Interviewer: A tyrosine on a helix, close to the strand that ends the chain, marks this site on the hydrogenase maturation factor HypA from Orenia marismortui.

The target sequence is: MHEMSLMGQLFSIIQEYIVNYNLEKVTKIVLKVGEMSCVEDESLDFAFQFFVKNTKVEGAELIIDRVEAINKCQFCGIEYKADFTNKICPECKRFNYNLISGDELLLEKLEGE

The starting design, a 90-residue minibinder, is: QSVSLELLRKLFDGEIKEVKVKVTSDNRRPSLHFDIFERDGIFHVKVEFVVEHTDPGKPFIRLRRKRKFPTREEAERFIRRRIRSFLRLQ

Structure prediction before any mutation:
Amino acid sequence: MHEMSLMGQLFSIIQEYIVNYNLEKVTKIVLKVGEMSCVEDESLDFAFQFFVKNTKVEGAELIIDRVEAINKCQFCGIEYKADFTNKICPECKRFNYNLISGDELLLEKLEGE
Amino acid sequence: QSVSLELLRKLFDGEIKEVKVKVTSDNRRPSLHFDIFERDGIFHVKVEFVVEHTDPGKPFIRLRRKRKFPTREEAERFIRRRIRSFLRLQ
């Protein structure tokens, strides 16, 4: 899935809020992006600039709020920082990958006039 | 609400120069904020509407607008109308 497709879905949600709250202008967008989402800031910014042209969102500040990836062990319940390369629980040493945060790609905040 | 009305009275009578008012609904999710002050005979009203969700899939919404009124009566009318509209929709 490309960043353009992801941004298109996010922009559709933003448009819903523009209509529902009768916004004249959007001034700030904050995206919550998980560390494990495999999406780069530069790519998101490029997609954003493409979608905002000639809309009430043009000129809005885009802020990317990165969220730490956290696993919770399915066997012993400890929470620890997730790693792409290591699927072993540091406490019980069992194979485990249960991401409880860090794969987000969603609209966190919208500010406007 | 009765406390907020007293502060608005003090502002409009010239006893104080600035008032901050927060209006909430019973569900406590959406809120309406006013920052009202007089400067050089003009009443400035900053209005902020805030929607705060606990659902991680729904965003925090903040909408800010500014209005200026040359008379107390116009400013008061605007504020009361906005509060009434907000409370009716809750």

How do the two meet?

Designer: The structures and binding effects are all computed rather than measured, so they may be mistaken. That tyrosine is the target's Y21, and the binder's F49, V51, I61 and L63 gather around it. I61 and P59 also reach the target's Y17. Alongside, the binder's fourth strand pairs with the target's terminal strand: F60, R62 and R64 form backbone hydrogen bonds with E108, L110 and G112.

Interviewer: Taking the best design so far as the template, and naming replacements by binder position, what does L63H do?

Designer: The predicted effect is negative. The binder's L63 lies against the target's Y21, L23 and G112, and with histidine there is no reliable model of the complex. A polar ring probably suits this largely hydrophobic spot poorly.

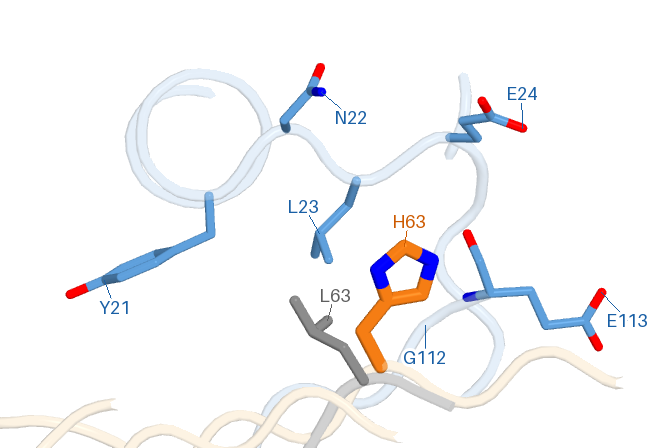
L63H beside the target's Y21, L23, G112 and E113, with the old side chain gray, the new one orange and target residues blue. Here and below, any dashes link polar atoms that lie close in one sampled model; the text follows the consensus of the predictions, so the two can differ.

Interviewer: And R62N?

Designer: It is expected to be a weaker binder. R62 sits near the target's like-charged K109, but also lies along E111 and forms a salt bridge with it. Asparagine is short and neutral, and the variant's placement is uncertain. I infer that the bridge is worth more than any repulsion costs.

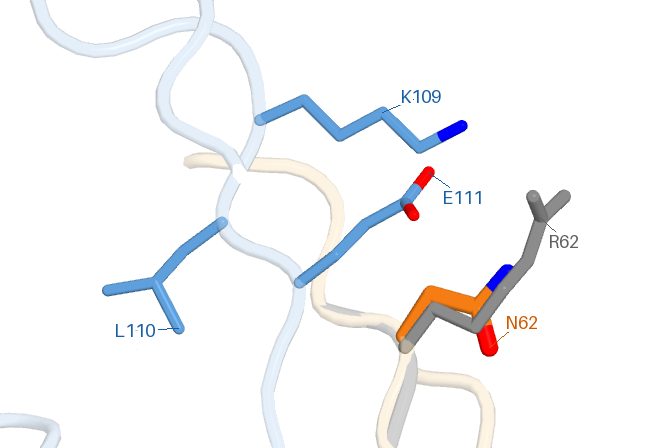
R62N with the target's K109, L110 and E111.

Interviewer: What about R65K?

Designer: The prediction is essentially unchanged, so the template stays. Lysine keeps arginine's contact with the target's E113, though not its hydrogen bond to the backbone of N22. Either long, positive side chain seems acceptable beside that glutamate.

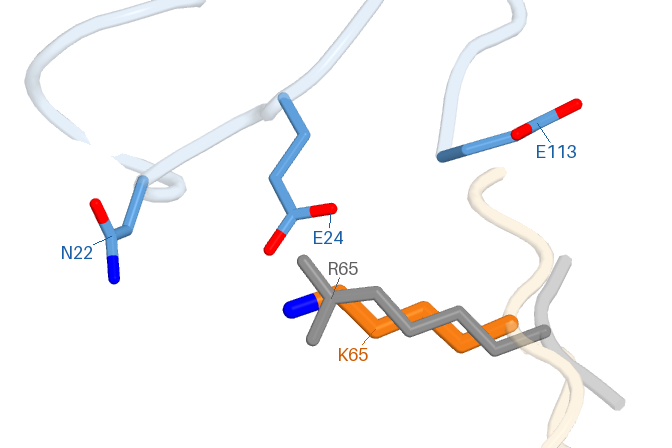
R65K near the target's N22, E24 and E113.

Interviewer: How does F49M/P59W fare?

Designer: That is a predicted loss. F49 rests on the target's Y21, while P59 nestles among Y17, L107 and E108. The variant gives up an aromatic ring at one position and adds much bulk at the other, and it finds no convincing binding mode. Either replacement could be responsible.

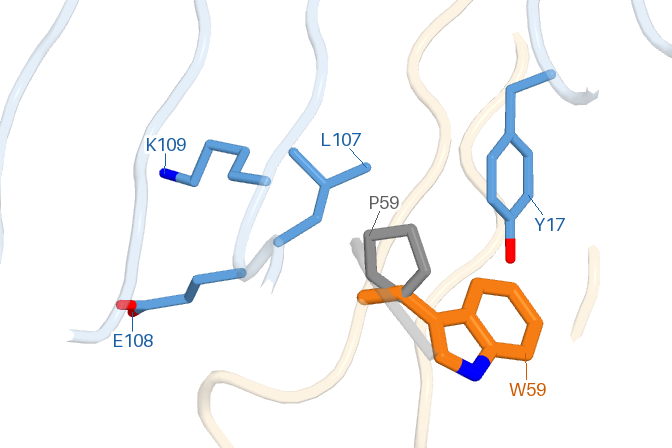
P59W near the target's Y17, L107, E108 and K109, with the variant overlaid on the template's pose.

Interviewer: What happens with K58L/R62L?

Designer: The pair is computed to be unfavorable, and the complex cannot be modelled with confidence. K58 only grazes the target's L107, whereas R62 supplies a salt bridge to E111 that leucine cannot make. That would fit the R62N result, although K58L may contribute.

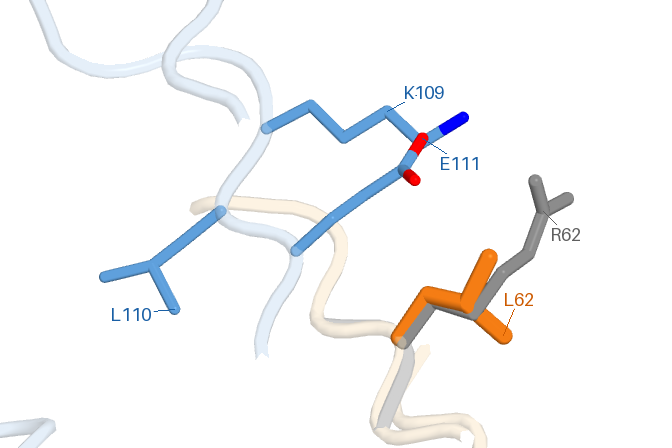
R62L alongside the target's K109, L110 and E111.

Interviewer: And P56L/R62N?

Designer: A weaker binder is expected here too, with no dependable placement. The loop residue P56 just brushes the target's L106. R62N is already unfavorable alone, and leucine at 56 does not rescue it. Its own effect remains unknown.

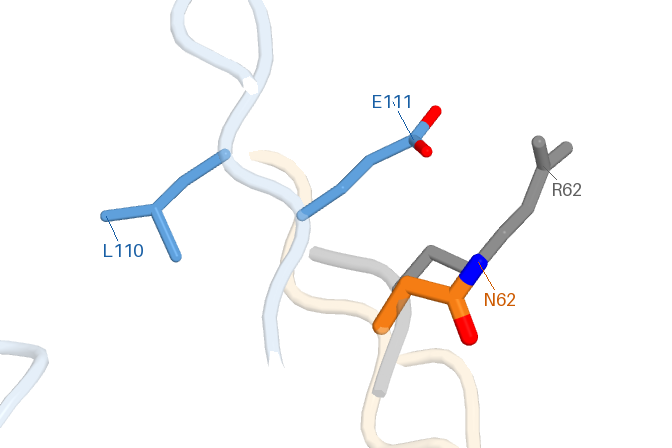
R62N by the target's L110 and E111, with the variant superimposed on the template's pose.

Interviewer: What does R65E do?

Designer: Its predicted effect is negative. R65 touches the target's E113 and hydrogen-bonds to the N22 backbone, while the glutamate variant has no settled binding mode. Since lysine is tolerated, charge is the likely issue: this puts an acid near the target's E113 and E24.

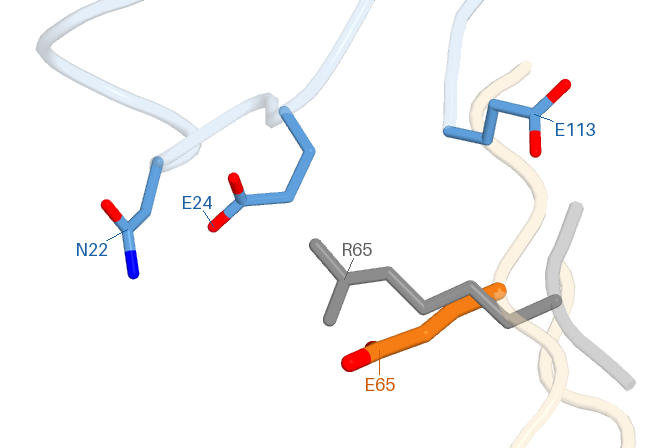
R65E with the target's N22, E24 and E113.

Interviewer: What about R64G?

Designer: It comes out as a predicted loss, and the docking becomes uncertain. R64 makes a salt bridge with the target's E111 and a backbone hydrogen bond with G112. Glycine removes the charge, and its flexibility may also loosen the paired strand. This variant cannot separate those explanations.

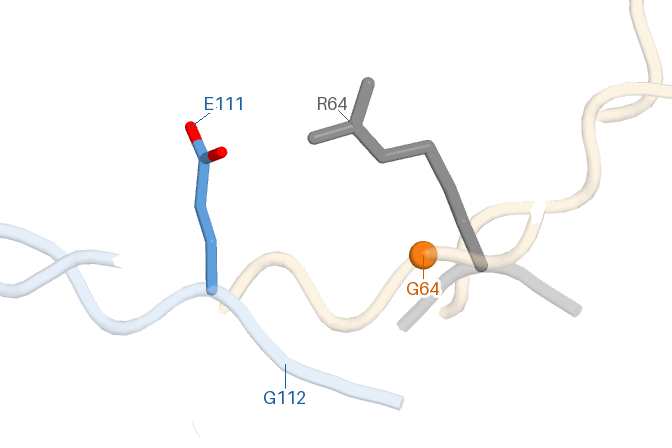
R64G next to the target's E111 and G112.

Interviewer: How does F12Y/K22R compare?

Designer: It is computed to be about neutral and is not kept. The binder's F12 is in its first helix and its K22 in its first strand. Both replacements are conservative, and neither position consistently touches the target before or after.

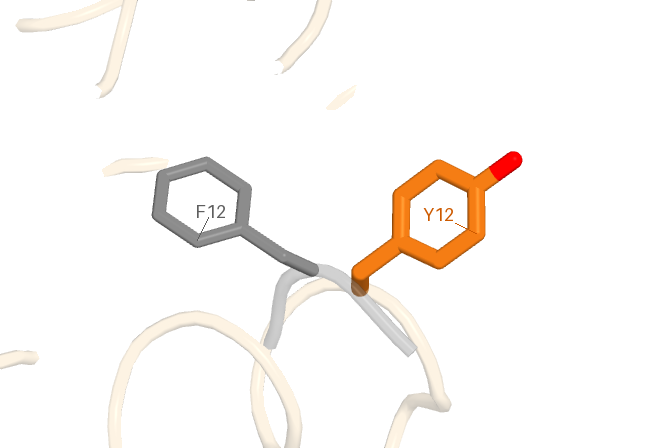
F12Y, with the old binder overlaid on the new pose and no target residue near enough to draw.

Interviewer: And K58Y/P59V?

Designer: This combination is computed to be unfavorable, with no trustworthy bound structure. K58 hardly meets the target's L107, but P59 touches Y17, L107 and E108 just before the paired strand begins. Proline's rigid ring may hold the loop in shape there, though the tyrosine could also be at fault.

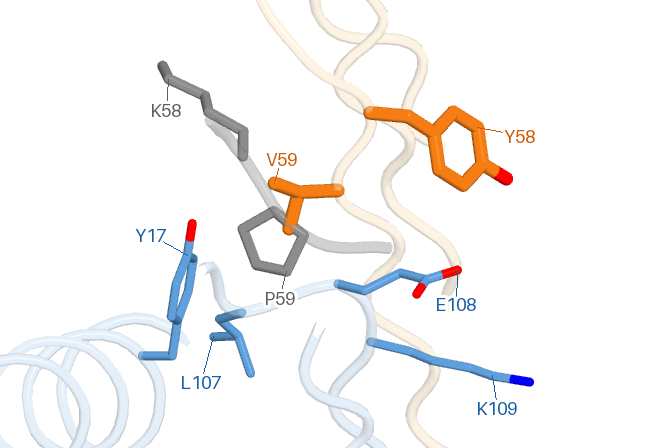
P59V and K58Y near the target's Y17, L107, E108 and K109.

Interviewer: What does L63V give?

Designer: A predicted gain, and it becomes the template. Leucine touches the target's Y21, L23 and G112; valine keeps L23 and meets E113 instead of the other two. The binder's I61 also picks up a contact with L110. Valine is hydrophobic, unlike histidine, and its compact, beta-branched shape favors strands, so it may let the two chains settle together better.

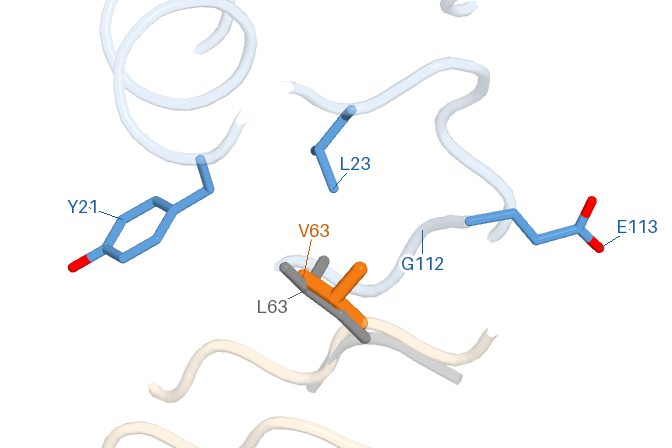
L63V among the target's Y21, L23, G112 and E113.

Interviewer: What about D35R/R65K/S85R?

Designer: The predicted effect is positive, and all three are carried forward. K65 retains both the E113 contact and the hydrogen bond to the target's N22 backbone. Positions 35, in the second strand, and 85, in the second helix, have no lasting target contact in either form. Added positive charge might complement this acidic site from a distance, but the contacts do not explain the result, and no single replacement can take the credit.

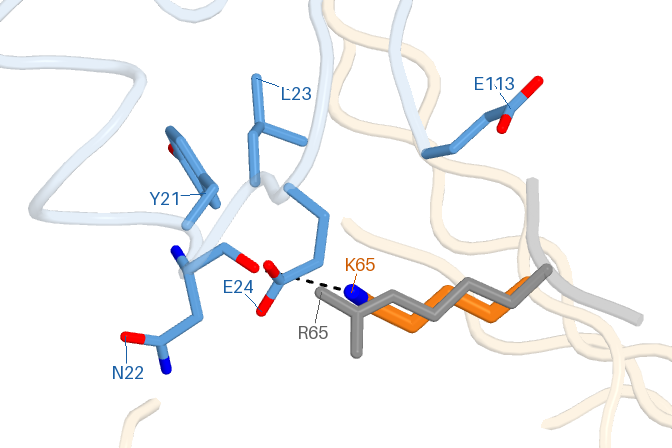
R65K beside the target's Y21, N22, L23, E24 and E113.

Interviewer: How does P59I/R62S/K65Y do?

Designer: It is expected to be a much weaker binder, and no credible complex emerges. It removes the proline against the target's Y17, L107 and E108, the arginine bridging to E111, and the lysine beside N22 and E113. Disturbing both ends and the middle of the paired strand plausibly adds up, but the shares are unknown.

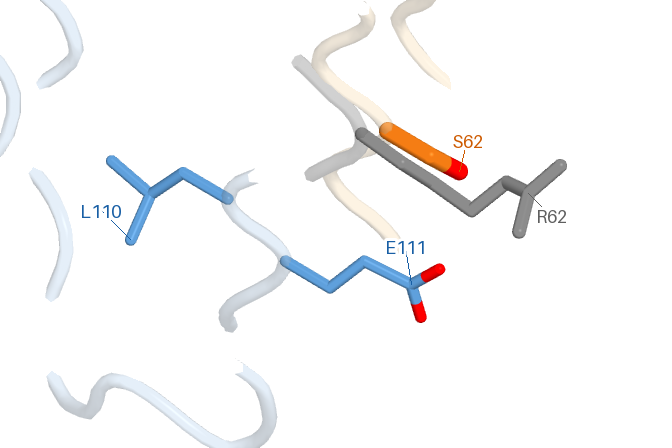
R62S near the target's L110 and E111, with the variant placed on the template's pose.

Interviewer: And H53F?

Designer: That replacement is computed to be favorable and joins the template. H53, in the third strand, makes no persistent contact, whereas phenylalanine lies against the target's Y17. A nonpolar ring probably extends the binder's cover over the tyrosines. The predicted gain comes even though K65 loses its hydrogen bond to N22.

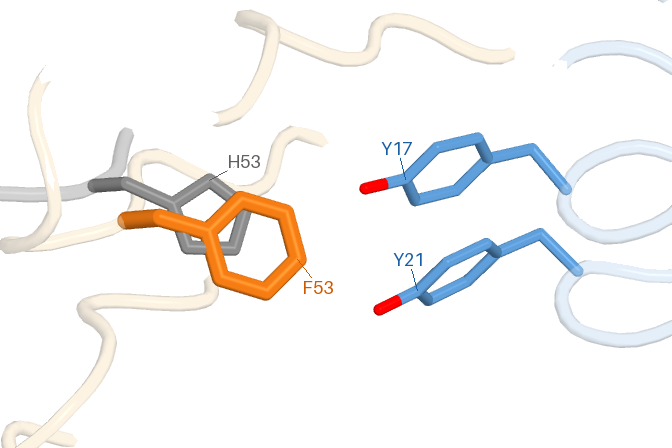
H53F with the target's Y17 and Y21.

Interviewer: What does H33K do?

Designer: It makes no appreciable predicted difference, so the template stands. Neither histidine nor lysine at this second-strand position engages the target steadily. Extra positive charge evidently does not help everywhere.

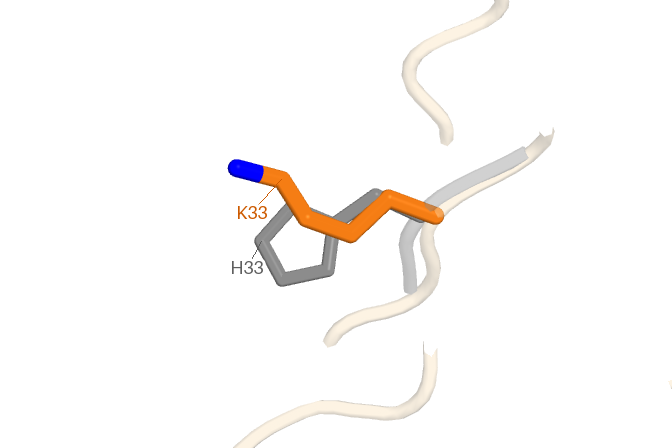
H33K, with no target residue close enough to be shown.

Interviewer: And H33K/G57R?

Designer: Together they give a predicted gain, and both enter the template. Position 33 still has no steady contact. In the loop, G57 only skims the target's L106 and L107, while arginine lies against L106, probably using the hydrocarbon part of its side chain. Because H33K alone is neutral on the same template, G57R is the likely source.

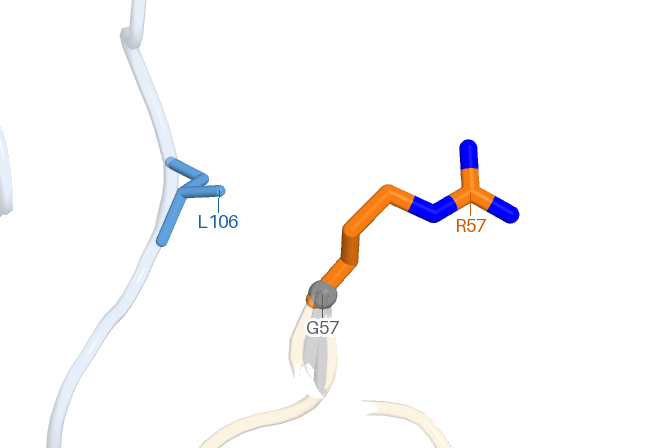
G57R against the target's L106.

Interviewer: What about S31D?

Designer: The predicted effect is negative, and serine stays. Neither residue at this second-strand position holds a contact with the target, so the contacts offer no explanation. Aspartate is generally a poor strand former and adds negative charge to a binder facing an acidic site, but those are only possibilities.

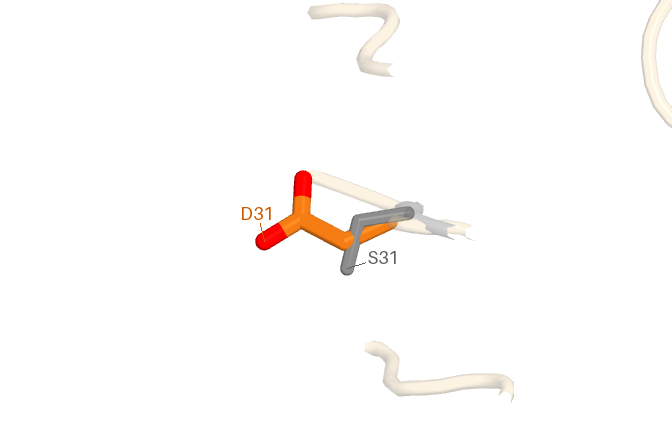
S31D, with no target residue within drawing range.

Interviewer: How does F49H fare?

Designer: It is expected to be a stronger binder and is adopted. Histidine rests against the target's Y21, as phenylalanine does. Elsewhere, K65 regains its hydrogen bond to the N22 backbone, while the binder's R28 loses one to Y21. A smaller, more polar ring may suit this side of the tyrosine, though that exchange of bonds does not clearly account for the result.

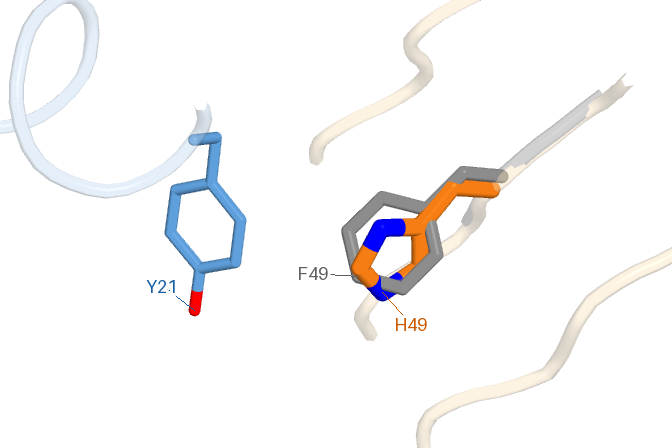
F49H beside the target's Y21.

Interviewer: Which design is best overall?

Designer: The one carrying H33K/D35R/F49H/H53F/G57R/L63V/R65K/S85R. It is predicted to be a much stronger binder than the starting design, and its interface is modelled with confidence.

Its sequence is: QSVSLELLRKLFDGEIKEVKVKVTSDNRRPSLKFRIFERDGIFHVKVEHVVEFTDPRKPFIRVRKKRKFPTREEAERFIRRRIRRFLRLQ

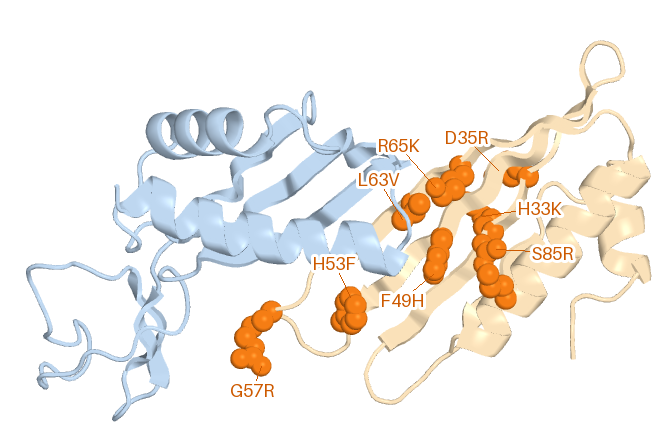
The whole final complex, with the target pale blue, the binder pale orange and side chains that differ from the start as orange spheres.

Interviewer: So what does this target want from a binder?

Designer: The predictions favor a strand that pairs with the target's E108, L110 and G112 through the backbone of binder positions 60, 62 and 64, with F60 lying along K109. Next to it, they favor cover for the target's tyrosines: H49 and V51 on Y21, F53 on Y17, and I61 on both. Position 63 does best with compact, hydrophobic valine against L23, and a long side chain at 57 reaches L106.

They also favor positive residues facing the target's glutamates: arginine at 62 for E111, and lysine or arginine at 65 for E113. Arginine at 64 is preferred to glycine, although its salt bridge is absent from the final model. Proline at 59 looks worth keeping, with the caution that it is only ever replaced alongside other residues.

The things to avoid, by these predictions, are histidine at 63, glycine at 64, an acid at 65 or 31, and giving up the arginine at 62.